# Mutational analysis of an antibody Fv against a Chloroflexota response regulatory domain-containing protein

The target was a response regulatory domain-containing protein from Chloroflexota.

Target sequence: MSQPYAIVIEDDPQLSLIYITALQQAGFDAALDVNGDQYMTLLSAAEPDLVILDLHLPYADSGGVFDAIRAAAPKATIVVVTADFVKAKLFEGQADHVLIKPVSTGRLIRIAKAARGLE

Starting Fv, with heavy (HC) and light (LC) chains each numbered sequentially: VH: QVQLQQPGADLVRPGVSVKLSCKASGYTFTRYAINWVKQRPGQGLEWIGMIIIRKDDVRLSQKFKDKATLTVDKSSSTAYMQLSSPTSEDSAVYYCARMRLPPLKQNYWGQGTLVTVSA VL: DIVLTQSPASLTVSLGQRATISCRASKSVTEGFSPISEWYQQKPGQPPKLLIYRASNLASGIPARFSGSGSRTDFTLTINPVEADDVATYYCQQINENGSTFGGGTKLEIK

Here is the predicted structure of the unmutated complex.
Amino acid sequence: MSQPYAIVIEDDPQLSLIYITALQQAGFDAALDVNGDQYMTLLSAAEPDLVILDLHLPYADSGGVFDAIRAAAPKATIVVVTADFVKAKLFEGQADHVLIKPVSTGRLIRIAKAARGLE
Amino acid sequence: QVQLQQPGADLVRPGVSVKLSCKASGYTFTRYAINWVKQRPGQGLEWIGMIIIRKDDVRLSQKFKDKATLTVDKSSSTAYMQLSSPTSEDSAVYYCARMRLPPLKQNYWGQGTLVTVSA
Amino acid sequence: DIVLTQSPASLTVSLGQRATISCRASKSVTEGFSPISEWYQQKPGQPPKLLIYRASNLASGIPARFSGSGSRTDFTLTINPVEADDVATYYCQQINENGSTFGGGTKLEIK
């Protein structure tokens, strides 16, 4: 059984640490794309089991990033994170989870374990 | 434990194509790209190309575009690189690698196959 | 076609001193998508070993006397202090979604 792999797309260093820590506690290896400009390289190297996508990306269109992730990793669990209730509504029904900030570590761990089938 | 197994050596006559193997174990073969790297004796590393296995998508450096062909056999978890029309310039160690698994922080390399093209 | 130029090609230092190895890309690594930059150590008869990923992050099991820095077209590997076990050849690499390139290598020797 290979270790599950996750990608985190998040520009805030405190939030990215929180997300990576939660994923690691759930047993994931995790990679970080701080500016939303390396995720295609990460997807080429390996197919992720889970992606955390923060919709606040100063240098990238989050809708375009979401579409690229779904196309490249159709089986991955995609967790969208945002403080914007309007944007959150746009991704309901498309993302596997849509979370409003602040997001608890416990909730992220539960989502990550469920993505592995460990609930 | 992840392993990439390569034959230790292959003696090749000029002009006779050779197919090098890389047997993967200890992980889900189709999830990760396999890279090929050339190193002539006493010389540096040269990236040949990669295959994104789940997509059967091959990317080659321009130098090797007409020299190397990358394929896989998914049923045996084996990657192949064929060298066409070998010359003495092709005498080298050839590595296969599963590069970069951030942030757990090891790449996995085969031990390399020493190809000797007789003059 | 991106070329990575490493300097120096050969470096001789005393035990306990600082070694500095430079890598320069022919194009900026930050334009459009940013390629991933890495550093490798290779000893004779062995495959390369990852030291630094994403320009400045220490790989698992690598001592803190290794460090990486730099951005855009210029990247540096620093070994401080140099120990006998550090005799090896060092390579920089960049990786993007379409492929990869290695630098020419730097041989480190102890005098």

All structures and changes in binding were computational predictions, not laboratory measurements.

## 1. HC 54 and LC 32

The first variant placed glutamate at HC Arg54 and proline at LC Gly32. The arginine, in CDR-H2, had packed against target Glu47 and hydrogen-bonded to the target's Ala72 backbone; the glycine had grazed target Asp37. Predicted affinity decreased, leaving the starting design as the incumbent. No reliable pose emerged, possibly because the new carboxylate repelled Glu47.

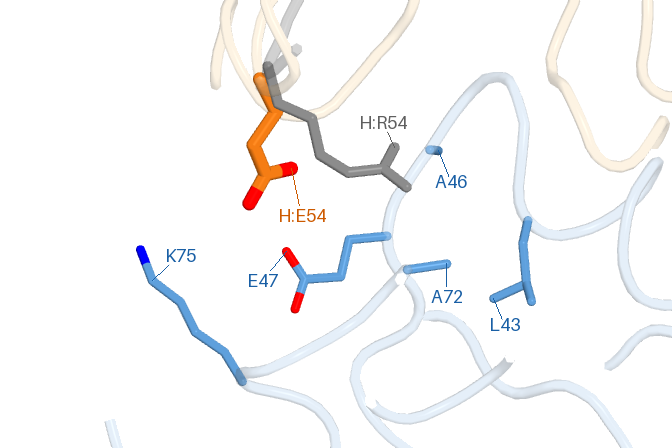
Glutamate (orange) in place of HC Arg54 (gray), with target Leu43, Glu47 and Ala72 (blue). These views use one predicted model apiece and draw its polar contacts as dashes; the description keeps to bonds found in a majority of the models.

## 2. HC 103

Glycine replaced HC Pro103, which had rested on target Asp29 and Ala30. Predicted affinity fell and the mutation was discarded. The complex could not be modelled confidently; losing the ring may have loosened CDR-H3.

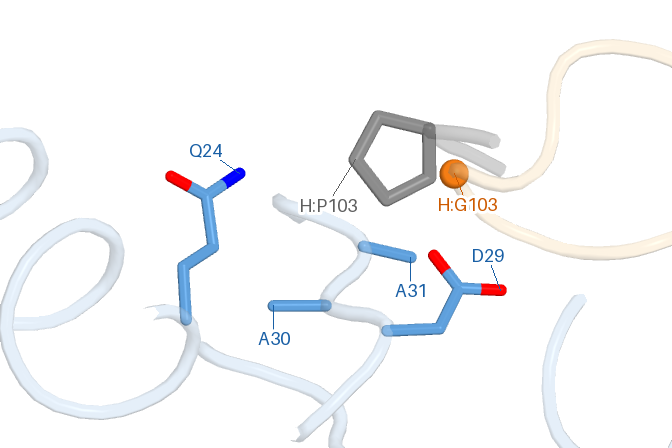
Glycine in place of HC Pro103, near target Asp29 and Ala30.

## 3. HC 33 and LC 97

This variant had tyrosine in place of HC Ala33, a backbone hydrogen-bond partner of target Ala45, and valine in place of LC Glu97. The glutamate, in CDR-L3, had packed on target Met40 and bonded through its backbone to target Thr41 and Ser44. Predicted affinity decreased sharply, and the incumbent stood. The pose was uncertain, and neither mutation could be singled out.

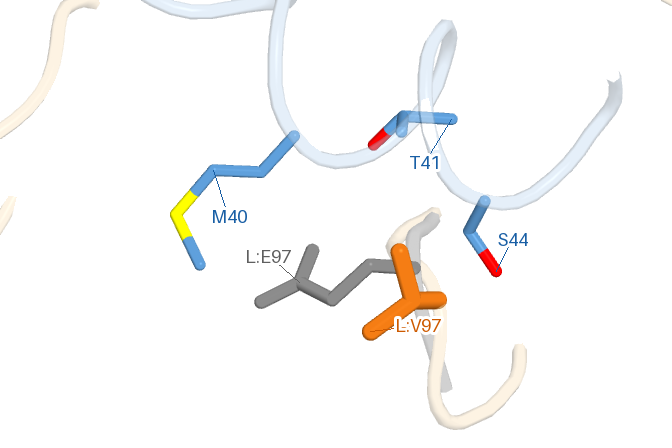
Valine in place of LC Glu97, near target Met40, Thr41 and Ser44.

## 4. LC 32 and 97

Histidine replaced LC Gly32, beside target Asp37, and leucine replaced LC Glu97, against target Met40. A large drop in predicted affinity excluded the pair. No dependable contacts were available to explain it.

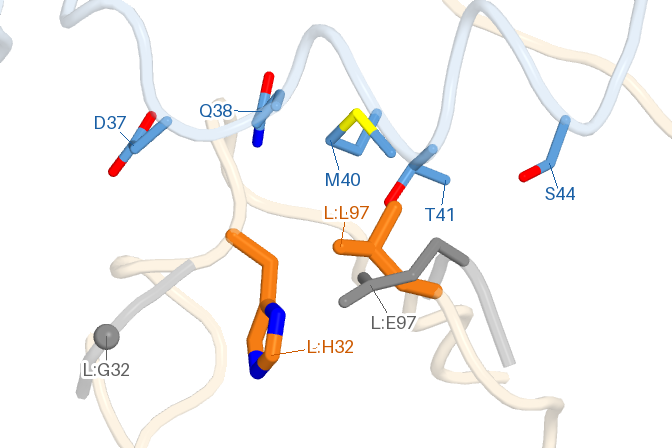
Leucine at LC 97 and histidine at LC 32, overlaid on the incumbent's pose near target Asp37 and Met40.

## 5. HC 103, LC 33 and LC 97

Isoleucine was put in place of HC Pro103, tryptophan of LC Phe33 and glycine of LC Glu97. The old residues had touched, respectively, target Asp29 and Ala30; Asp37, Tyr39 and Met40; and Met40, Thr41 and Ser44. Predicted affinity fell steeply and the variant was rejected. Its placement was unresolved, perhaps because several contacting loops changed together.

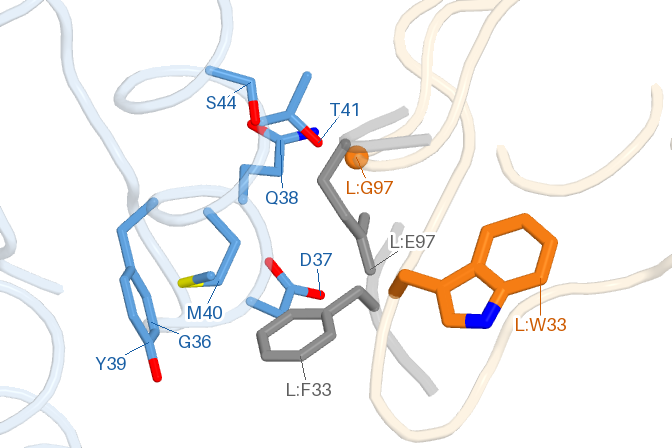
Tryptophan at LC 33 and glycine at LC 97, overlaid on the incumbent's pose near target Asp37, Tyr39 and Met40.

## 6. LC 32, 36 and 54

Tyrosine replaced LC Gly32, near target Asp37; glutamine replaced LC Ile36, which had packed on target Gln38 and Thr41; and tryptophan replaced LC Arg54, which had brushed target Ala31, Leu32 and Gln38. The incumbent remained, as predicted affinity was much lower. No pose was trustworthy, though added bulk or lost nonpolar packing could have contributed.

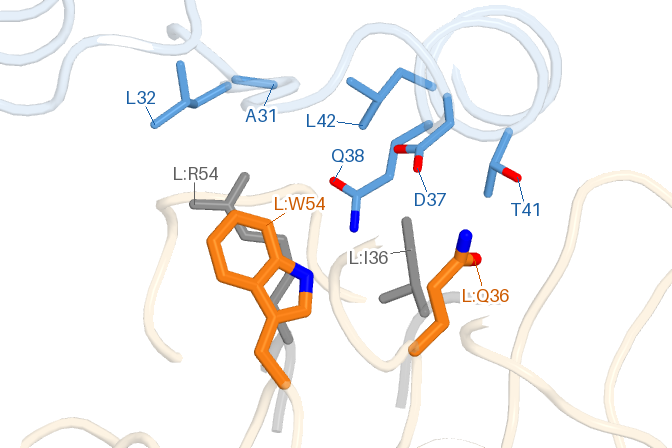
Tryptophan at LC 54 and glutamine at LC 36, near target Leu32, Gln38 and Thr41.

## 7. HC 104, LC 32 and LC 34

This variant carried tyrosine in place of HC Leu104, which lacked a stable contact, valine in place of LC Gly32 and glycine in place of LC Ser34. The serine had hydrogen-bonded to target Asp37 and Gln38. Predicted affinity decreased greatly, and nothing was retained. The pose was indeterminate; one possibility is that the CDR-L1 backbone no longer presented those bonds.

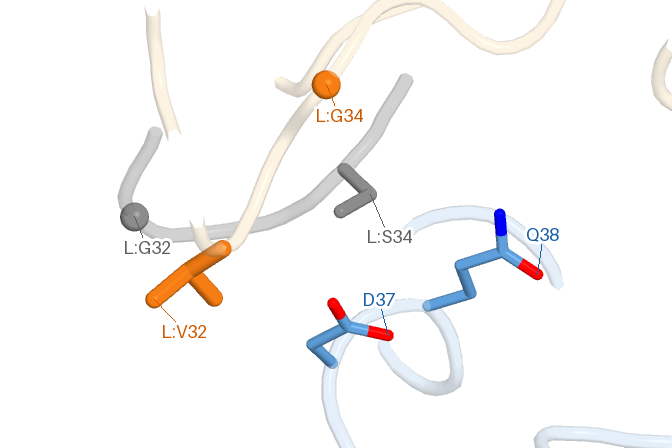
Glycine at LC 34 and valine at LC 32, overlaid on the incumbent's pose near target Asp37 and Gln38.

## 8. HC 52, HC 104 and LC 36

Alanine replaced HC Ile52, which had lain against target Ser44, valine replaced HC Leu104, and phenylalanine replaced LC Ile36, over target Gln38 and Thr41. A heavy loss of predicted affinity ruled the variant out. It gave no credible pose, and either isoleucine's fit may have been missed.

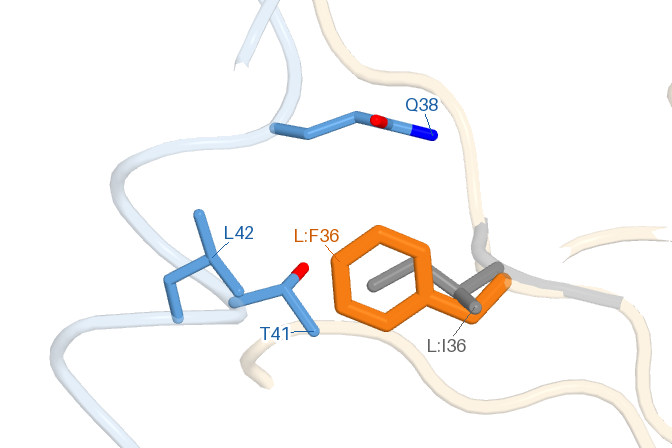
Phenylalanine in place of LC Ile36, near target Gln38, Thr41 and Leu42.

## 9. LC 96

Serine was introduced in place of LC Asn96, which had only skimmed target Thr41. Predicted affinity was essentially unchanged, so asparagine stayed. Serine lightly touched target Thr41 and Ser44, suggesting a peripheral position.

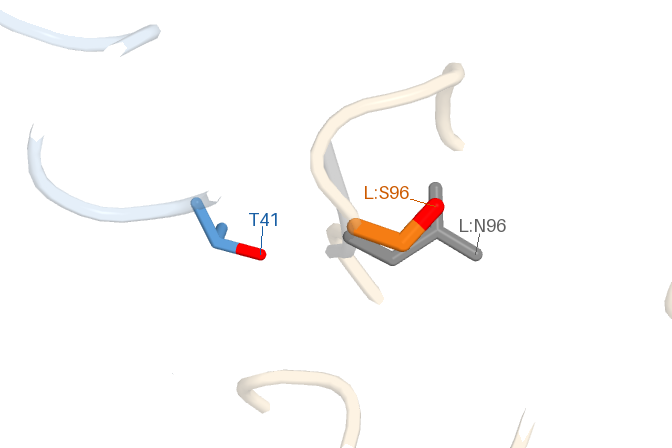
Serine in place of LC Asn96, beside target Thr41.

## 10. HC 52, LC 33 and LC 96

Proline replaced HC Ile52, methionine LC Phe33 and valine LC Asn96, which had touched target Ser44, the Asp37–Met40 stretch and Thr41, respectively. Predicted affinity declined and the incumbent was kept. Without a convincing pose, the cause remained open.

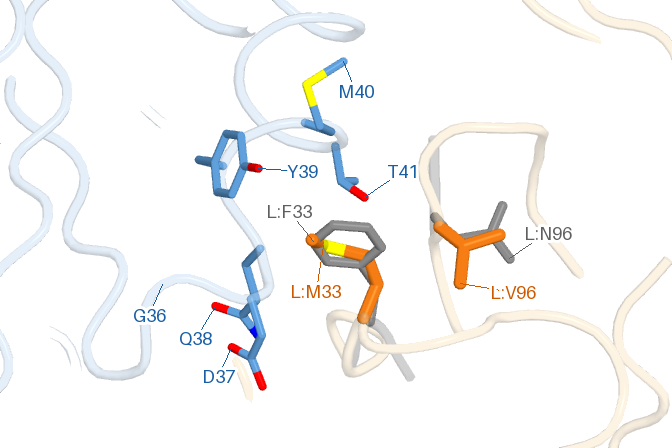
Methionine at LC 33 and valine at LC 96, near target Asp37, Met40 and Thr41.

## 11. HC 103, LC 33 and LC 97

Arginine took the place of HC Pro103, on target Asp29 and Ala30, while isoleucine replaced LC Phe33 and leucine LC Glu97, both neighbours of target Met40. Predicted affinity dropped substantially, and the mutations were set aside. No settled pose resulted. Every variant lacking HC Pro103 had scored below the incumbent, consistent with a role in shaping the loop.

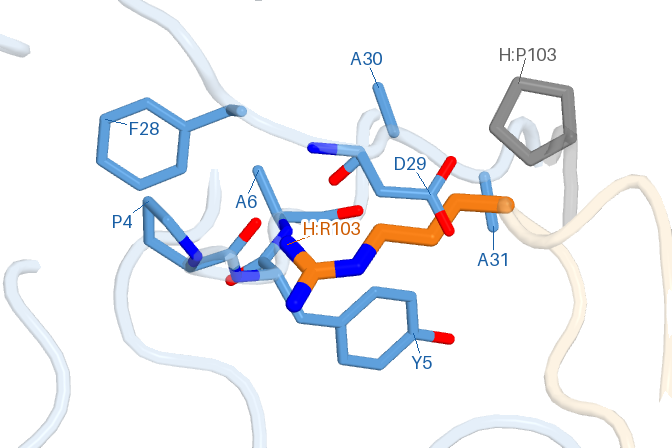
Arginine in place of HC Pro103, overlaid on the incumbent's pose near target Tyr5, Asp29 and Ala30.

## 12. HC 33

Tyrosine alone replaced HC Ala33, the CDR-H1 partner of target Ala45. Predicted affinity decreased sharply, so alanine was kept. No confident structure was obtained, but such close backbone pairing probably left no room for a ring. This mutation could by itself account for variant 3.

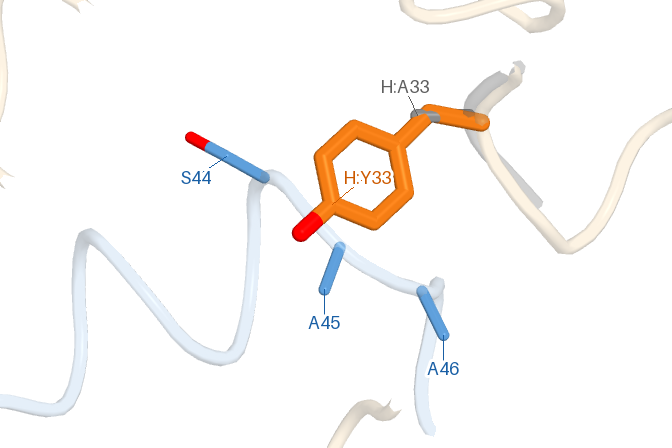
Tyrosine in place of HC Ala33, overlaid on the incumbent's pose near target Ser44, Ala45 and Ala46.

## 13. HC 54

Tyrosine replaced HC Arg54, which had contacted target Glu47 and Ala72. Predicted affinity increased greatly, and this variant became the incumbent. Tyrosine hydrogen-bonded to the target's Leu43 backbone and packed on its Ala46, Glu47 and Ala73. HC Ala33 also gained packing on target Ala45, and LC Arg54 bonded to target Gln38. A neutral ring with a polar tip apparently suited this partly nonpolar patch better than either charged residue.

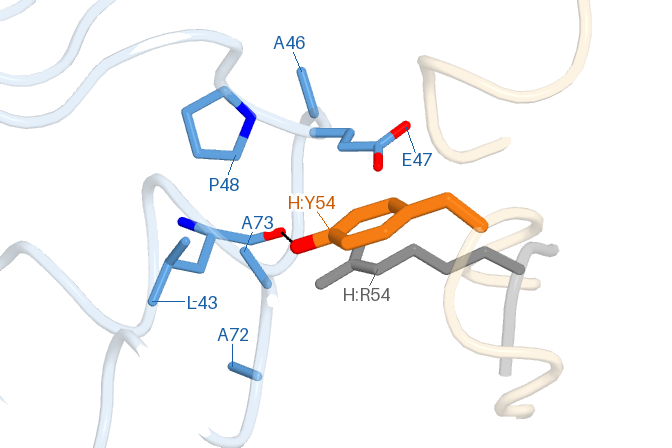
Tyrosine in place of HC Arg54, among target Leu43, Ala46, Glu47 and Ala73.

## 14. HC 31, HC 104 and LC 33

Lysine replaced both HC Arg31, which had hydrogen-bonded to target Glu47 and formed a salt bridge with target Asp49, and the non-contacting HC Leu104. Isoleucine replaced LC Phe33, which had covered target Asp37, Tyr39 and Met40. Predicted affinity rose, and all three were carried forward. HC Lys31 preserved the arginine's interactions, HC Lys104 made no lasting contact, and LC Ile33 merely grazed Asp37. LC Ser34 traded a hydrogen bond to Asp37 for packing. These contacts did not explain the gain.

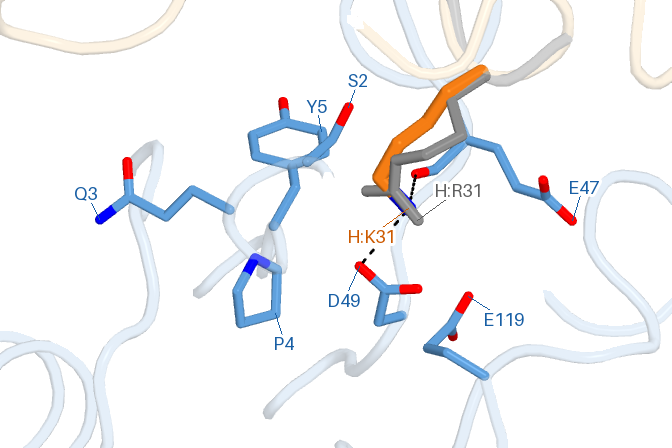
Lysine in place of HC Arg31, near target Glu47 and Asp49.

## 15. HC 33 and LC 97

Serine was put in place of HC Ala33, on target Ala45, and proline in place of LC Glu97, which had packed on target Met40 and bonded through its backbone to target Thr41. An increase in predicted affinity made this the incumbent. Serine kept the Ala45 contacts and added a hydrogen bond to the target's Ser44 backbone, while proline packed on Met40 and Thr41. A small hydroxyl and a rigid ring plausibly suited this helix, although their contributions were not separated.

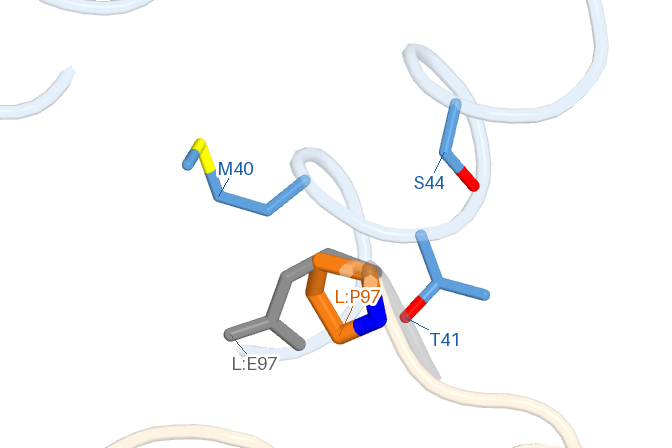
Proline in place of LC Glu97, near target Met40, Thr41 and Ser44.

## 16. HC 101, 102 and 105

In CDR-H3, valine replaced HC Leu101, which had packed on target Ala45; serine replaced HC Pro102, which had packed on target Tyr5 and Ala31; and glutamine replaced HC Lys105, which had no persistent partner. Predicted affinity increased, and the set was adopted. Valine touched target Tyr5, Ala45 and Ala46, and both serine and glutamine hydrogen-bonded to target Asp29, which HC Pro103 no longer touched. Supplying donors to this carboxylate may have helped, though no mutation was tested alone.

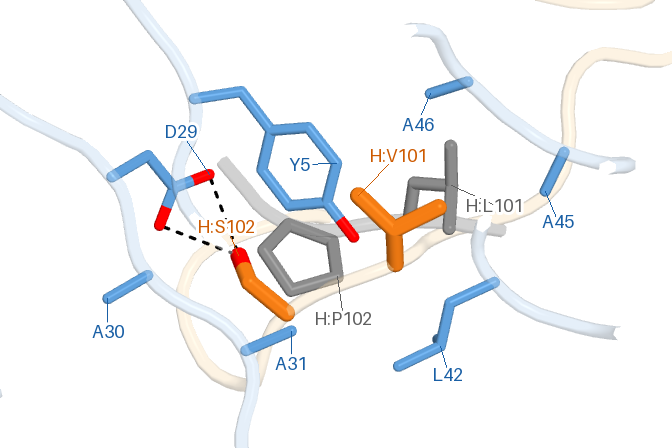
Valine at HC 101 and serine at HC 102, near target Tyr5, Asp29, Ala31 and Ala45.

## 17. HC 102, LC 54 and LC 97

Methionine replaced HC Ser102, a hydrogen-bond partner of target Asp29; valine replaced LC Arg54, then bonded to the target's Leu32 backbone; and asparagine replaced LC Pro97, on target Met40 and Thr41. Predicted affinity decreased and the incumbent held. Methionine packed on target Tyr5, Asp29 and Ala30, valine lost contact, and asparagine kept Met40 packing with backbone bonds to target Thr41 and Ser44. HC Gln105 also released Asp29, so lost hydrogen bonds were a likely cause.

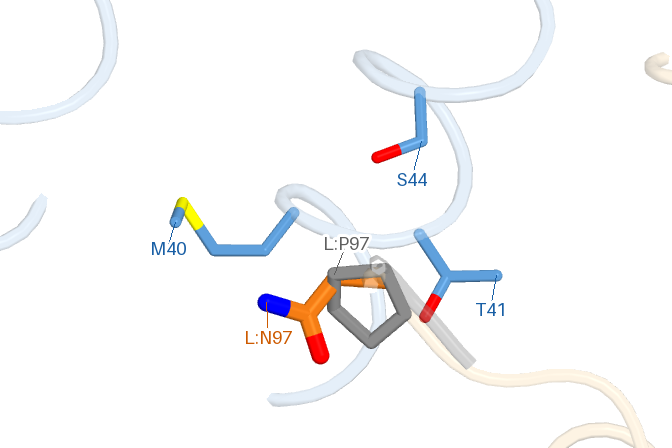
Asparagine in place of LC Pro97, near target Met40, Thr41 and Ser44.

## What the predictions favored

Variant 16, which accumulated the mutations of variants 13 to 16, was the best design, with a confidently modelled interface and far higher predicted affinity than the start.

Final Fv: VH: QVQLQQPGADLVRPGVSVKLSCKASGYTFTKYSINWVKQRPGQGLEWIGMIIIYKDDVRLSQKFKDKATLTVDKSSSTAYMQLSSPTSEDSAVYYCARMRVSPKQQNYWGQGTLVTVSA VL: DIVLTQSPASLTVSLGQRATISCRASKSVTEGISPISEWYQQKPGQPPKLLIYRASNLASGIPARFSGSGSRTDFTLTINPVEADDVATYYCQQINPNGSTFGGGTKLEIK

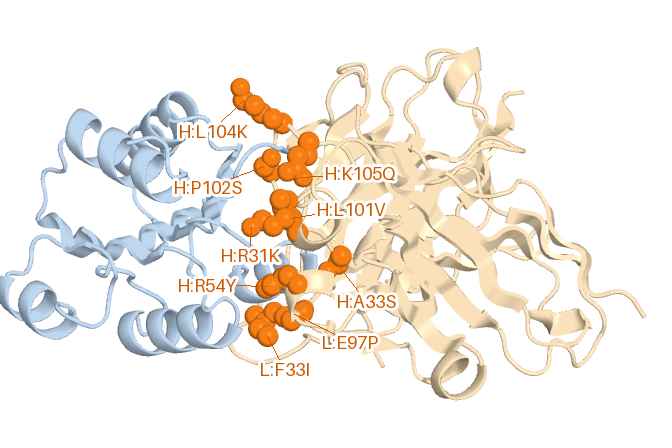
The final complex, with the target in pale blue, the Fv in pale orange and mutated side chains as orange spheres.

The interface centred on the target's Met40–Ala45 helix and its flanking loops. The clearest preference was for tyrosine at HC 54, against target Leu43, Ala46 and Glu47. The predictions also favored a positive residue at HC 31 for target Glu47 and Asp49, a small one at HC 33 beside target Ala45, and neutral hydrogen-bond donors at HC 102 and 105 for target Asp29. Compact nonpolar side chains at HC 52, HC 101, LC 36 and LC 97 covered the helix, while LC Ser34 bonded to target Asp37 and Gln38, and LC Arg54 to target Leu32. Many of these preferences rested on combined mutations.

The predictions argued most directly against tyrosine at HC 33 and glycine at HC 103. Less certainly, they disfavored an acid at HC 54, replacing LC Gly32, and giving up the hydrogen bonds to target Asp29 and Leu32.